An isoleucine in a loop of the target, a WYL domain-containing protein from Bacillaceae, offers its backbone as a hydrogen-bond partner amid hydrophobic side chains. Here a nanobody is mutated against that site. All structures and effects on binding are computed rather than measured.

Target: MNKLLLQSINQQKRLYIIYLSNTNQITKRMIRVIRINEDRVLAYCYFKQKFRIFKLENILAVEPVREHFGA

Starting nanobody: EVQLQASGGGFVQPGGSLRLSCAASGYTVSSYTNGWFRQAPGKEREFVSAIGPGSGGGTYYADSVKGRFTISRDNSKNTVYLQMNSLRAEDTATYYCAPSLRAILAAGTDLSAYWGQGTQVTVSS

In silico complex, binder last:
């Protein structure tokens, strides 16, 4: 299991994903990952304020959300 | 383990062309979606282009590069390409290639490892 994904699951860390939607649009989404299986990610989507299922094949990038600067 | 090596960057004048290569190992490029991303200093990493799996896989482009950039792949070399034409100063960035998250998880690789060092493209008169 990838470290960013584990941190999101276990420590409720937010992530940005770049996602290819069913309408073939590229979007950036802020999520918190709940659960992952072979094909799908169940996550809370902050912009939609609801839980969503994302297809793993359509997640093109994952990056941490910067929470703050400094120590 | 998944490894991707982006190369082919360089210095070029506005209006010039470059072809970037992303040689992959540890997974089969044609079985997954692969993408190109870029990051300029002081900016967030942004999507550039992607190519879907299989012979019927679609190609996708950010609006800022449509008509100028072309993504392709050579399955016999397990390599993804980005042909960049009509380059502009705003295309200056470090370019990265990456597979979809599905490929990363299937190969058991840490996501931070798959970004690699990228390849620098500098467009300046």
């Amino acid at each position: 299991m990838n470290k960013l994904l584990l941190q999101s699951i276990n420590q409720q860390k937010r992530l940005y994903i770049i996602y290819l939607s069913n309408t073939n649009q590229i979007t950036k989404r802020m999520i918190r990952v709940i659960r992952i299986n072979e094909d799908r990610v169940l996550a809370y989507c902050y912009f939609k304020q609801k839980f969503r299922i994302f297809k793993l094949e359509n997640i093109l990038a994952v990056e941490p959300v910067r929470e703050h600067f400094g120590a | 383990e998944v490894q991707l090596q982006a190369s082919g960057g360089g210095f070029v004048q506005p209006g010039g062309s470059l072809r970037l290569s992303c040689a992959a190992s540890g997974y089969t490029v044609s079985s997954y979606t692969n993408g190109w991303f870029r990051q300029a200093p002081g900016k967030e990493r942004e999507f550039v282009s992607a190519i879907g799996p299989g012979s019927g896989g679609g190609t996708y482009y950010a609006d800022s590069v449509k008509g100028r950039f072309t993504i392709s792949r050579d399955n016999s070399k397990n390599t993804v390409y980005l042909q960049m034409n009509s380059l502009r100063a705003e295309d200056t960035a470090t370019y990265y290639c990456a597979p979809s998250l599905r490929a990363i998880l299937a190969a058991g690789t840490d996501l931070s490892a798959y970004w690699g060092q990228g390849t620098q493209v500098t467009v300046s008169s």

Numbering is sequential along each chain, not by an antibody scheme. Initially, the binder's CDR3 meets that isoleucine, Ile59, along with target Leu5, Leu56 and Val62. CDR1 touches target Glu57, and the framework covers target Ile18, Leu60 and Ala61. Each mutant is built on and compared with the working design, the best so far.

## Mutant 1

Leu105Lys with Asp110Trp is predicted to destabilize the complex. Lys105 trades packing on target Leu5 and Leu56 for a salt bridge to Glu38, while Trp110 takes over those leucines. Binder Leu101 and Leu111 lose hydrophobic contacts and Arg102 loses its salt bridge, which may outweigh the gains.

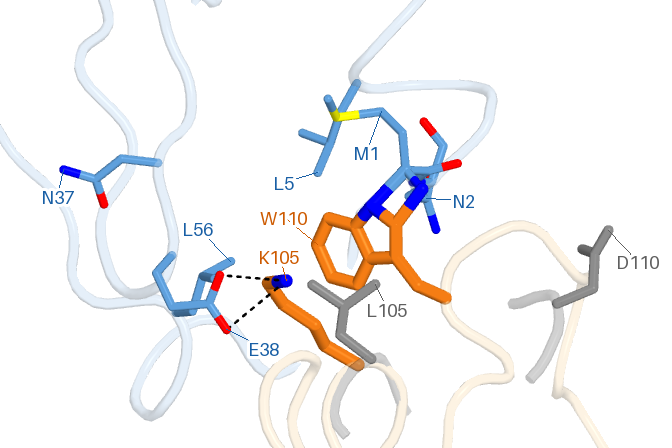
Leu105Lys and Asp110Trp near target Leu5, Glu38 and Leu56, with old side chains gray (overlaid on the new pose), new ones orange and target residues blue. These views use one predicted model apiece and draw its polar contacts as dashes; a bond that most other predictions lack is treated as absent in the text.

## Mutant 2

With Tyr32Glu, much predicted affinity is lost. The tyrosine rests against target Glu57, whereas the mutant cannot be placed reliably. Repulsion between neighboring carboxylates is a likely cause.

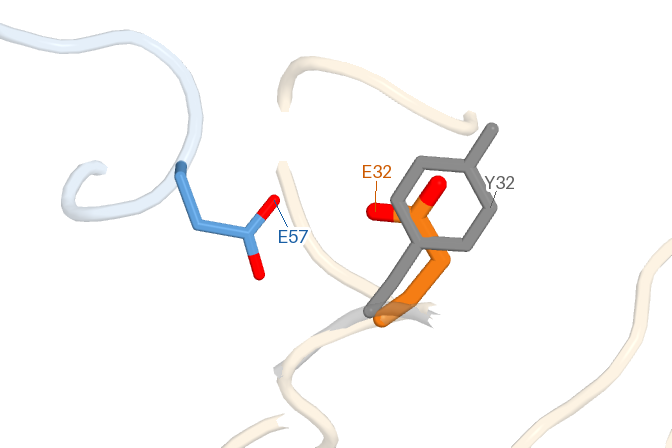
Tyr32Glu overlaid on the earlier pose beside target Glu57.

## Mutant 3

For Leu101Ile, the computed verdict is stabilizing, and this becomes the working design. Isoleucine keeps the backbone hydrogen bond to target Ile59 and the packing on Leu56, Ile59 and Val62. It cedes target Leu5 to binder Leu111, which leaves Val62. Branching closer to the backbone may fit this patch better.

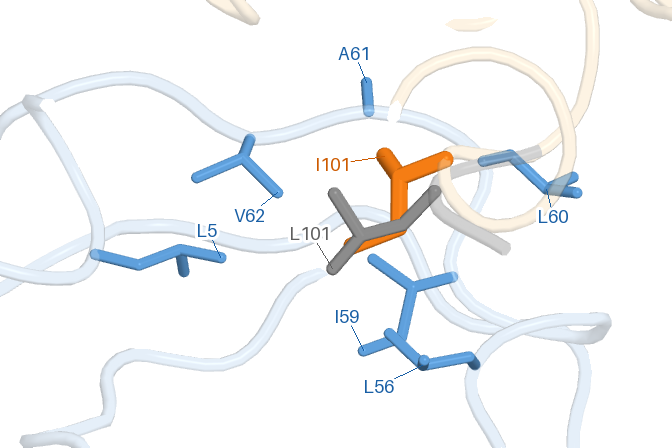
Leu101Ile among target Leu5, Leu56, Ile59 and Val62.

## Mutant 4

After Asn34Val and Leu111Phe, the modelled interface is plausibly far less stable. Asn34 has no lasting target contact, while Leu111 lies against target Asn2 and Leu5. No dependable pose emerges, so crowding by the ring cannot be distinguished from a disturbed CDR1.

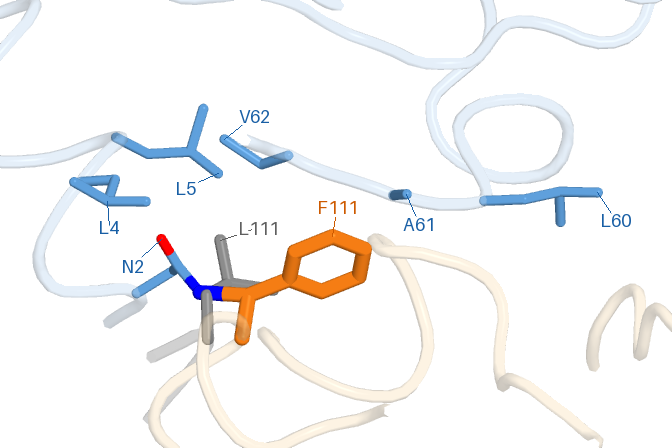
Leu111Phe near target Asn2, Leu4, Leu5 and Val62.

## Mutant 5

Tyr32Asn with Ser112Ala leaves predicted stability about unchanged. Position 32 gives up target Glu57, and position 112 still has no steady partner. The ring therefore seems dispensable, which supports charge as the trouble with Tyr32Glu. Neither mutation is kept.

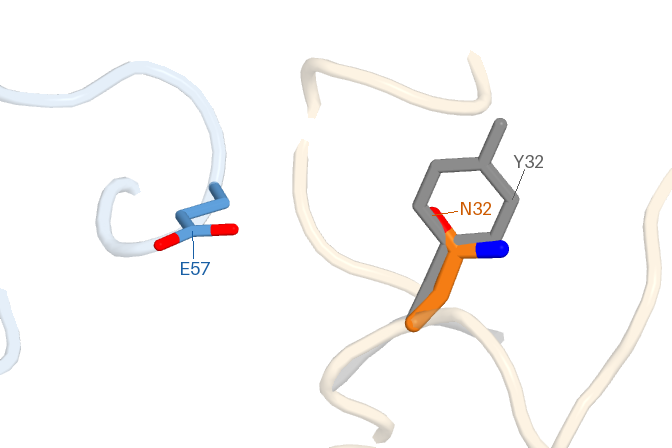
Tyr32Asn beside target Glu57.

## Mutant 6

With Thr33Gly and Asp110Thr, expected affinity falls sharply. Thr33 hydrogen-bonds to target Glu57 and touches Leu60, while Asp110 only grazes target Asn2. The mutant's placement is uncertain. Glycine removes a side chain and may loosen CDR1, but either mutation could be responsible.

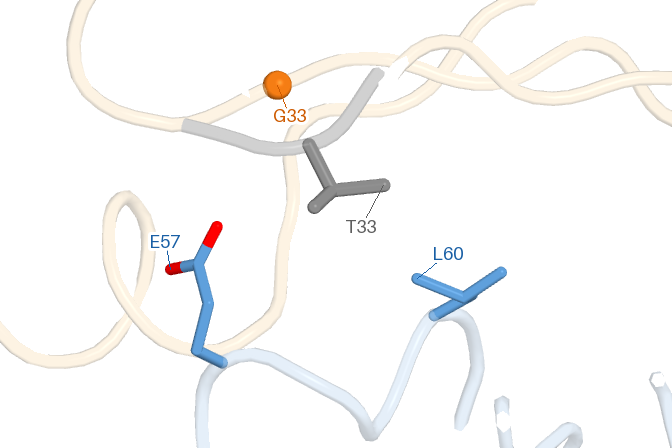
Thr33Gly overlaid on the earlier pose near target Glu57 and Leu60.

## Mutant 7

Arg102Asn is computed to be strongly destabilizing. Arginine forms a salt bridge with target Asp39 and leans on Leu56 and Glu57. Short, neutral asparagine cannot make that bridge, and no reliable pose remains, suggesting that this working design depends on arginine's reach or charge.

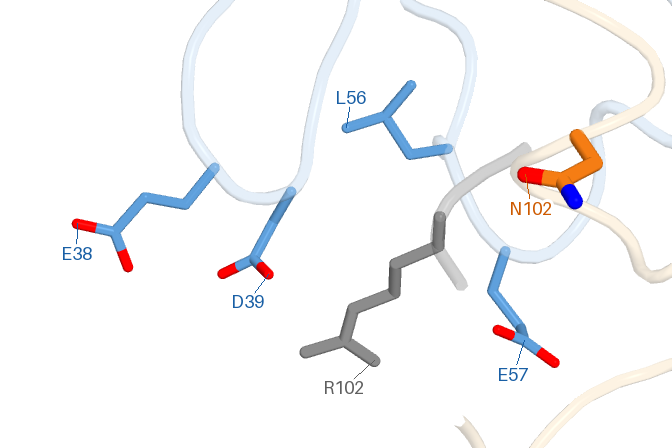
Arg102Asn overlaid on the earlier pose near target Asp39, Leu56 and Glu57.

## Mutant 8

After Thr33Asp and Leu105Phe, the predicted interface is much less stable, with no settled pose. Aspartate would put negative charge where threonine bonds to target Glu57. Phenylalanine may also overfill leucine's place against target Asn2, Leu5 and Leu56.

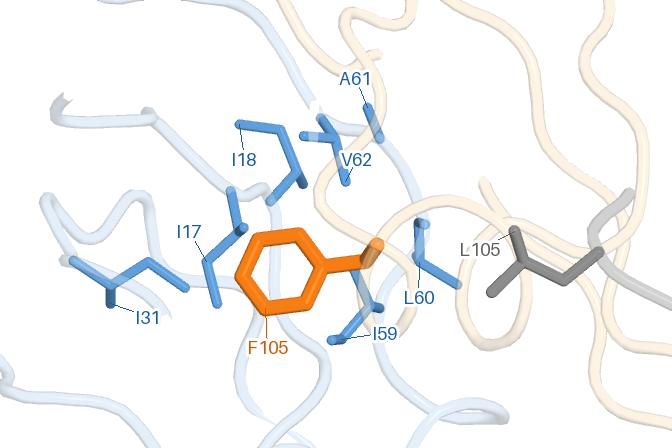
Leu105Phe overlaid on the earlier pose, with target Ile18, Ile59, Leu60 and Val62.

## Mutant 9

Arg102Asn with Ser112Glu is predicted to stabilize the complex, and both enter the working design. Asn102 retains target Leu56 and Glu57 without the Asp39 bridge. Glu112 reaches target Leu4, presumably through its methylene groups, and Ile101 gains target Ala61, although binder Thr33 and Ser100 lose their hydrogen bonds to Glu57.

Since Arg102Asn alone fares badly, Ser112Glu makes the difference in this background. A mutation's value can depend on its partners.

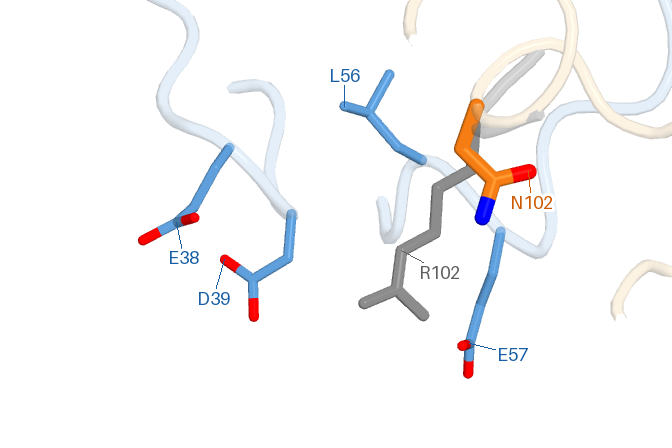
Arg102Asn near target Asp39, Leu56 and Glu57.

## Mutant 10

Leu111Pro costs a great deal of predicted affinity. Leucine contacts target Asn2 and Leu5, while the mutant has no trustworthy pose. Proline reaches less far and constrains the backbone, possibly distorting CDR3.

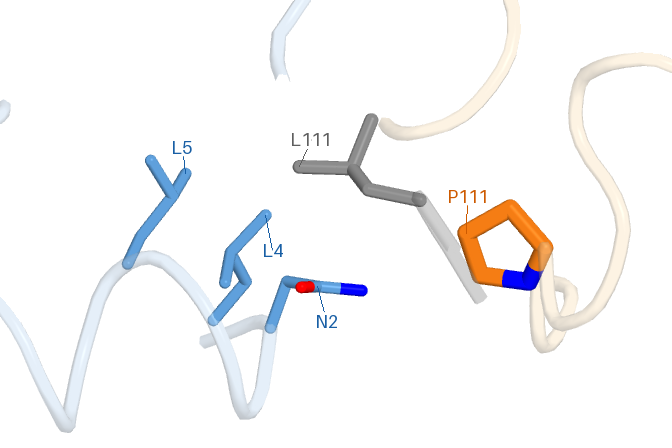
Leu111Pro overlaid on the earlier pose near target Asn2, Leu4 and Leu5.

## Mutant 11

For Thr33Ile with Glu112Leu, the computed verdict is severely destabilizing. The old residues touch target Leu60 and Leu4, respectively, so greasier replacements might seem suitable. Yet the mutant cannot be positioned with confidence, and the contacts do not explain why.

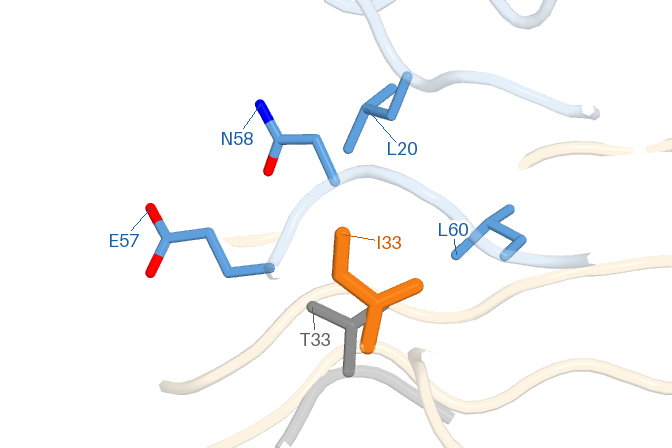
Thr33Ile near target Leu20, Glu57, Asn58 and Leu60.

## Mutant 12

After Leu111Asp, the modelled interface is plausibly far weaker, and its geometry is unclear. A carboxylate is costly to bury against target Leu5, so this position probably needs nonpolar packing.

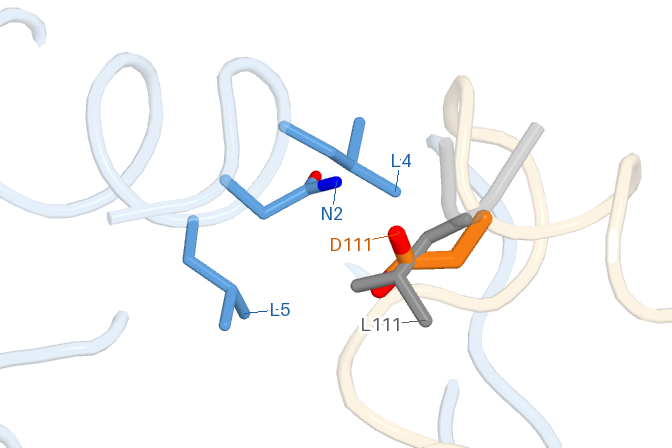
Leu111Asp overlaid on the earlier pose near target Asn2, Leu4 and Leu5.

## Mutant 13

Asn102His with Asp110Ala is predicted to destabilize the complex greatly, leaving no convincing pose. Histidine's ring may not fit where asparagine meets target Leu56 and Glu57. Alternatively, Asp110 may matter more than its faint contact with target Asn2 suggests.

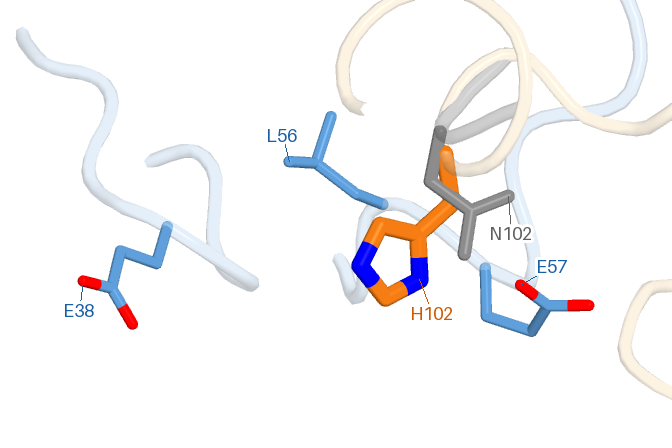
Asn102His near target Glu38, Leu56 and Glu57.

## Mutant 14

With Ile101Val and Leu111Met, computed affinity drops steeply. Valine still bonds to and touches target Ile59, but loses Leu56, Ala61 and Val62. Methionine leaves target Leu5 and merely brushes Asn2. Binder Phe47, Leu105 and Glu112 also shed contacts, suggesting that the hydrophobic interface loosens broadly.

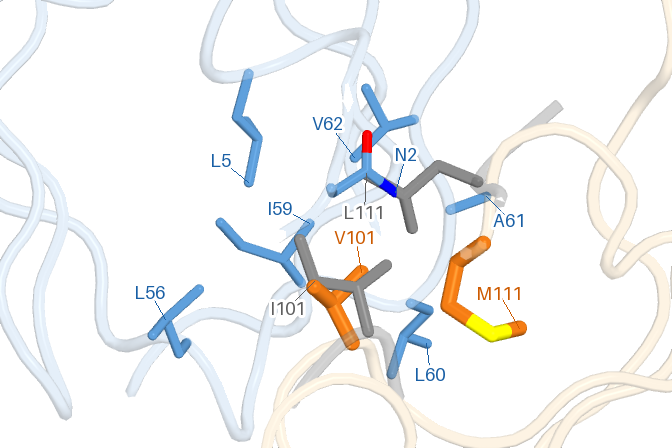
Ile101Val and Leu111Met near target Leu5, Leu56, Ile59 and Val62.

## Mutant 15

Asp110Ser is predicted to be highly destabilizing, with no reliable placement. Aspartate hardly reaches target Asn2, so direct contacts do not account for this. It may support the shape of CDR3, and its loss could also contribute to mutants 1, 6 and 13.

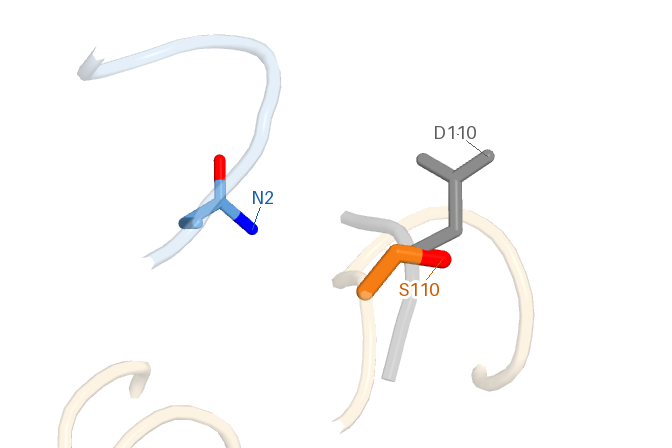
Asp110Ser beside target Asn2.

## Mutant 16

After the reversion Ile101Leu, the interface is expected to be far less stable. Leucine preserves the bond to target Ile59 and most of the packing, but misses Ala61. That small change hardly explains so large an effect, though the preference for isoleucine agrees with mutant 3.

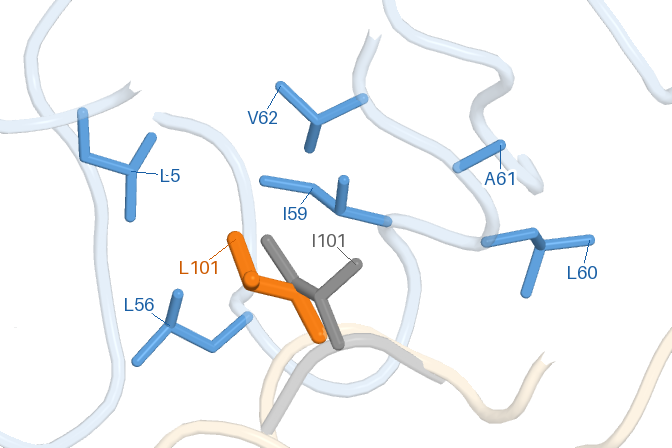
Ile101Leu among target Leu56, Ile59, Ala61 and Val62.

## Mutant 17

Thr33Lys with Gly58Asn is predicted to stabilize the complex, and both are carried forward. Lysine keeps target Leu60, adds Leu20 and hydrogen-bonds to the target's Asn58. Its long hydrocarbon stem and polar tip seem suited to this mixed surface. The binder's own Asn58 makes no persistent target contact, but an indirect contribution cannot be excluded.

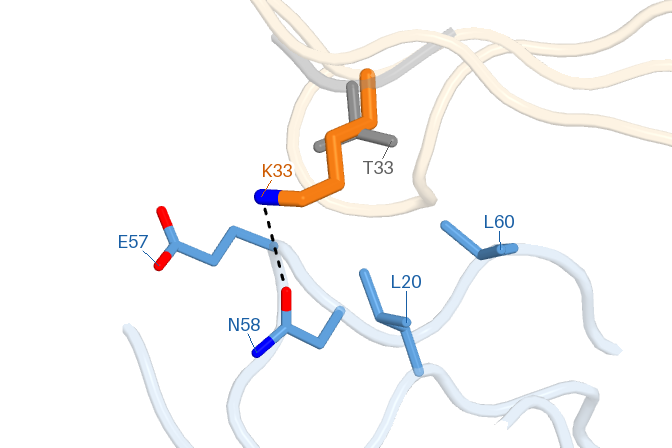
Thr33Lys near target Leu20, Asn58 and Leu60.

## Mutant 18

With Ile101Met and Leu111Phe, predicted affinity is lost, so the working design stands. Methionine keeps the bond to target Ile59 and spreads onto Asn2, Leu5 and Val62, but leaves Ala61. Phenylalanine retains target Leu4 and Val62 while surrendering Asn2 and Leu5. Binder Thr109 loses its hydrogen bond to Asn2, and Glu112 leaves Leu4. The new side chains may be displacing their neighbors.

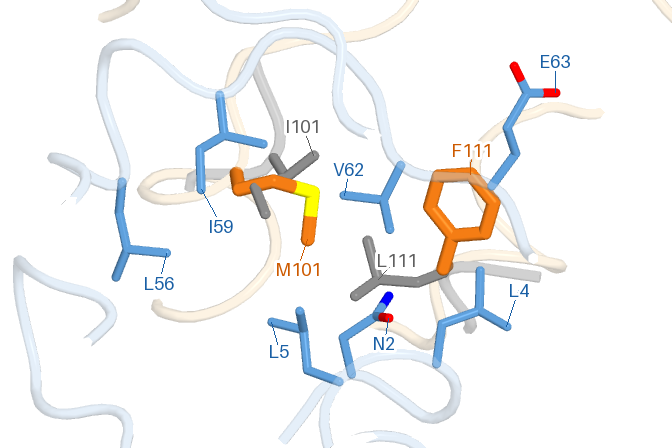
Ile101Met and Leu111Phe near target Asn2, Leu4, Leu5, Ile59 and Val62.

## What the target wants

The best design is mutant 17, which carries Thr33Lys, Gly58Asn, Leu101Ile, Arg102Asn and Ser112Glu. It is predicted to bind far better than the starting nanobody, with moderate confidence in the modelled interface.

Final nanobody: EVQLQASGGGFVQPGGSLRLSCAASGYTVSSYKNGWFRQAPGKEREFVSAIGPGSGGNTYYADSVKGRFTISRDNSKNTVYLQMNSLRAEDTATYYCAPSINAILAAGTDLEAYWGQGTQVTVSS

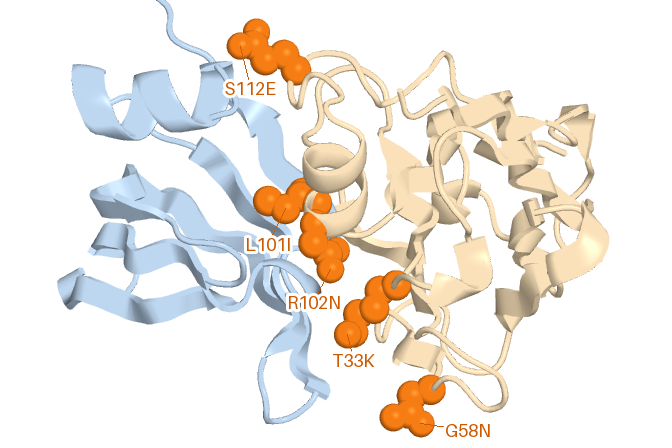
The final complex, with the target pale blue, the binder pale orange and mutated side chains as orange spheres.

The predictions favor a closely fitted aliphatic core in CDR3. Isoleucine suits position 101, pairing backbones with target Ile59, while leucines at 105 and 111 cover the patch around target Leu5. At the edges, they favor a long, polar-tipped lysine at 33, tested only alongside Gly58Asn, and asparagine at 102 when glutamate occupies 112. The framework's contacts, never varied, come from aromatic Phe37, Phe47, Tyr60 and Trp115, plus a salt bridge from Glu44 to target Lys28.

The predictions disfavor acidic CDR1 residues near target Glu57, proline or aspartate at 111, and replacing Asp110 despite its scant contact. Rings at 105 or 111 and valine or methionine at 101 also look unfavorable, although that evidence comes only from paired mutations.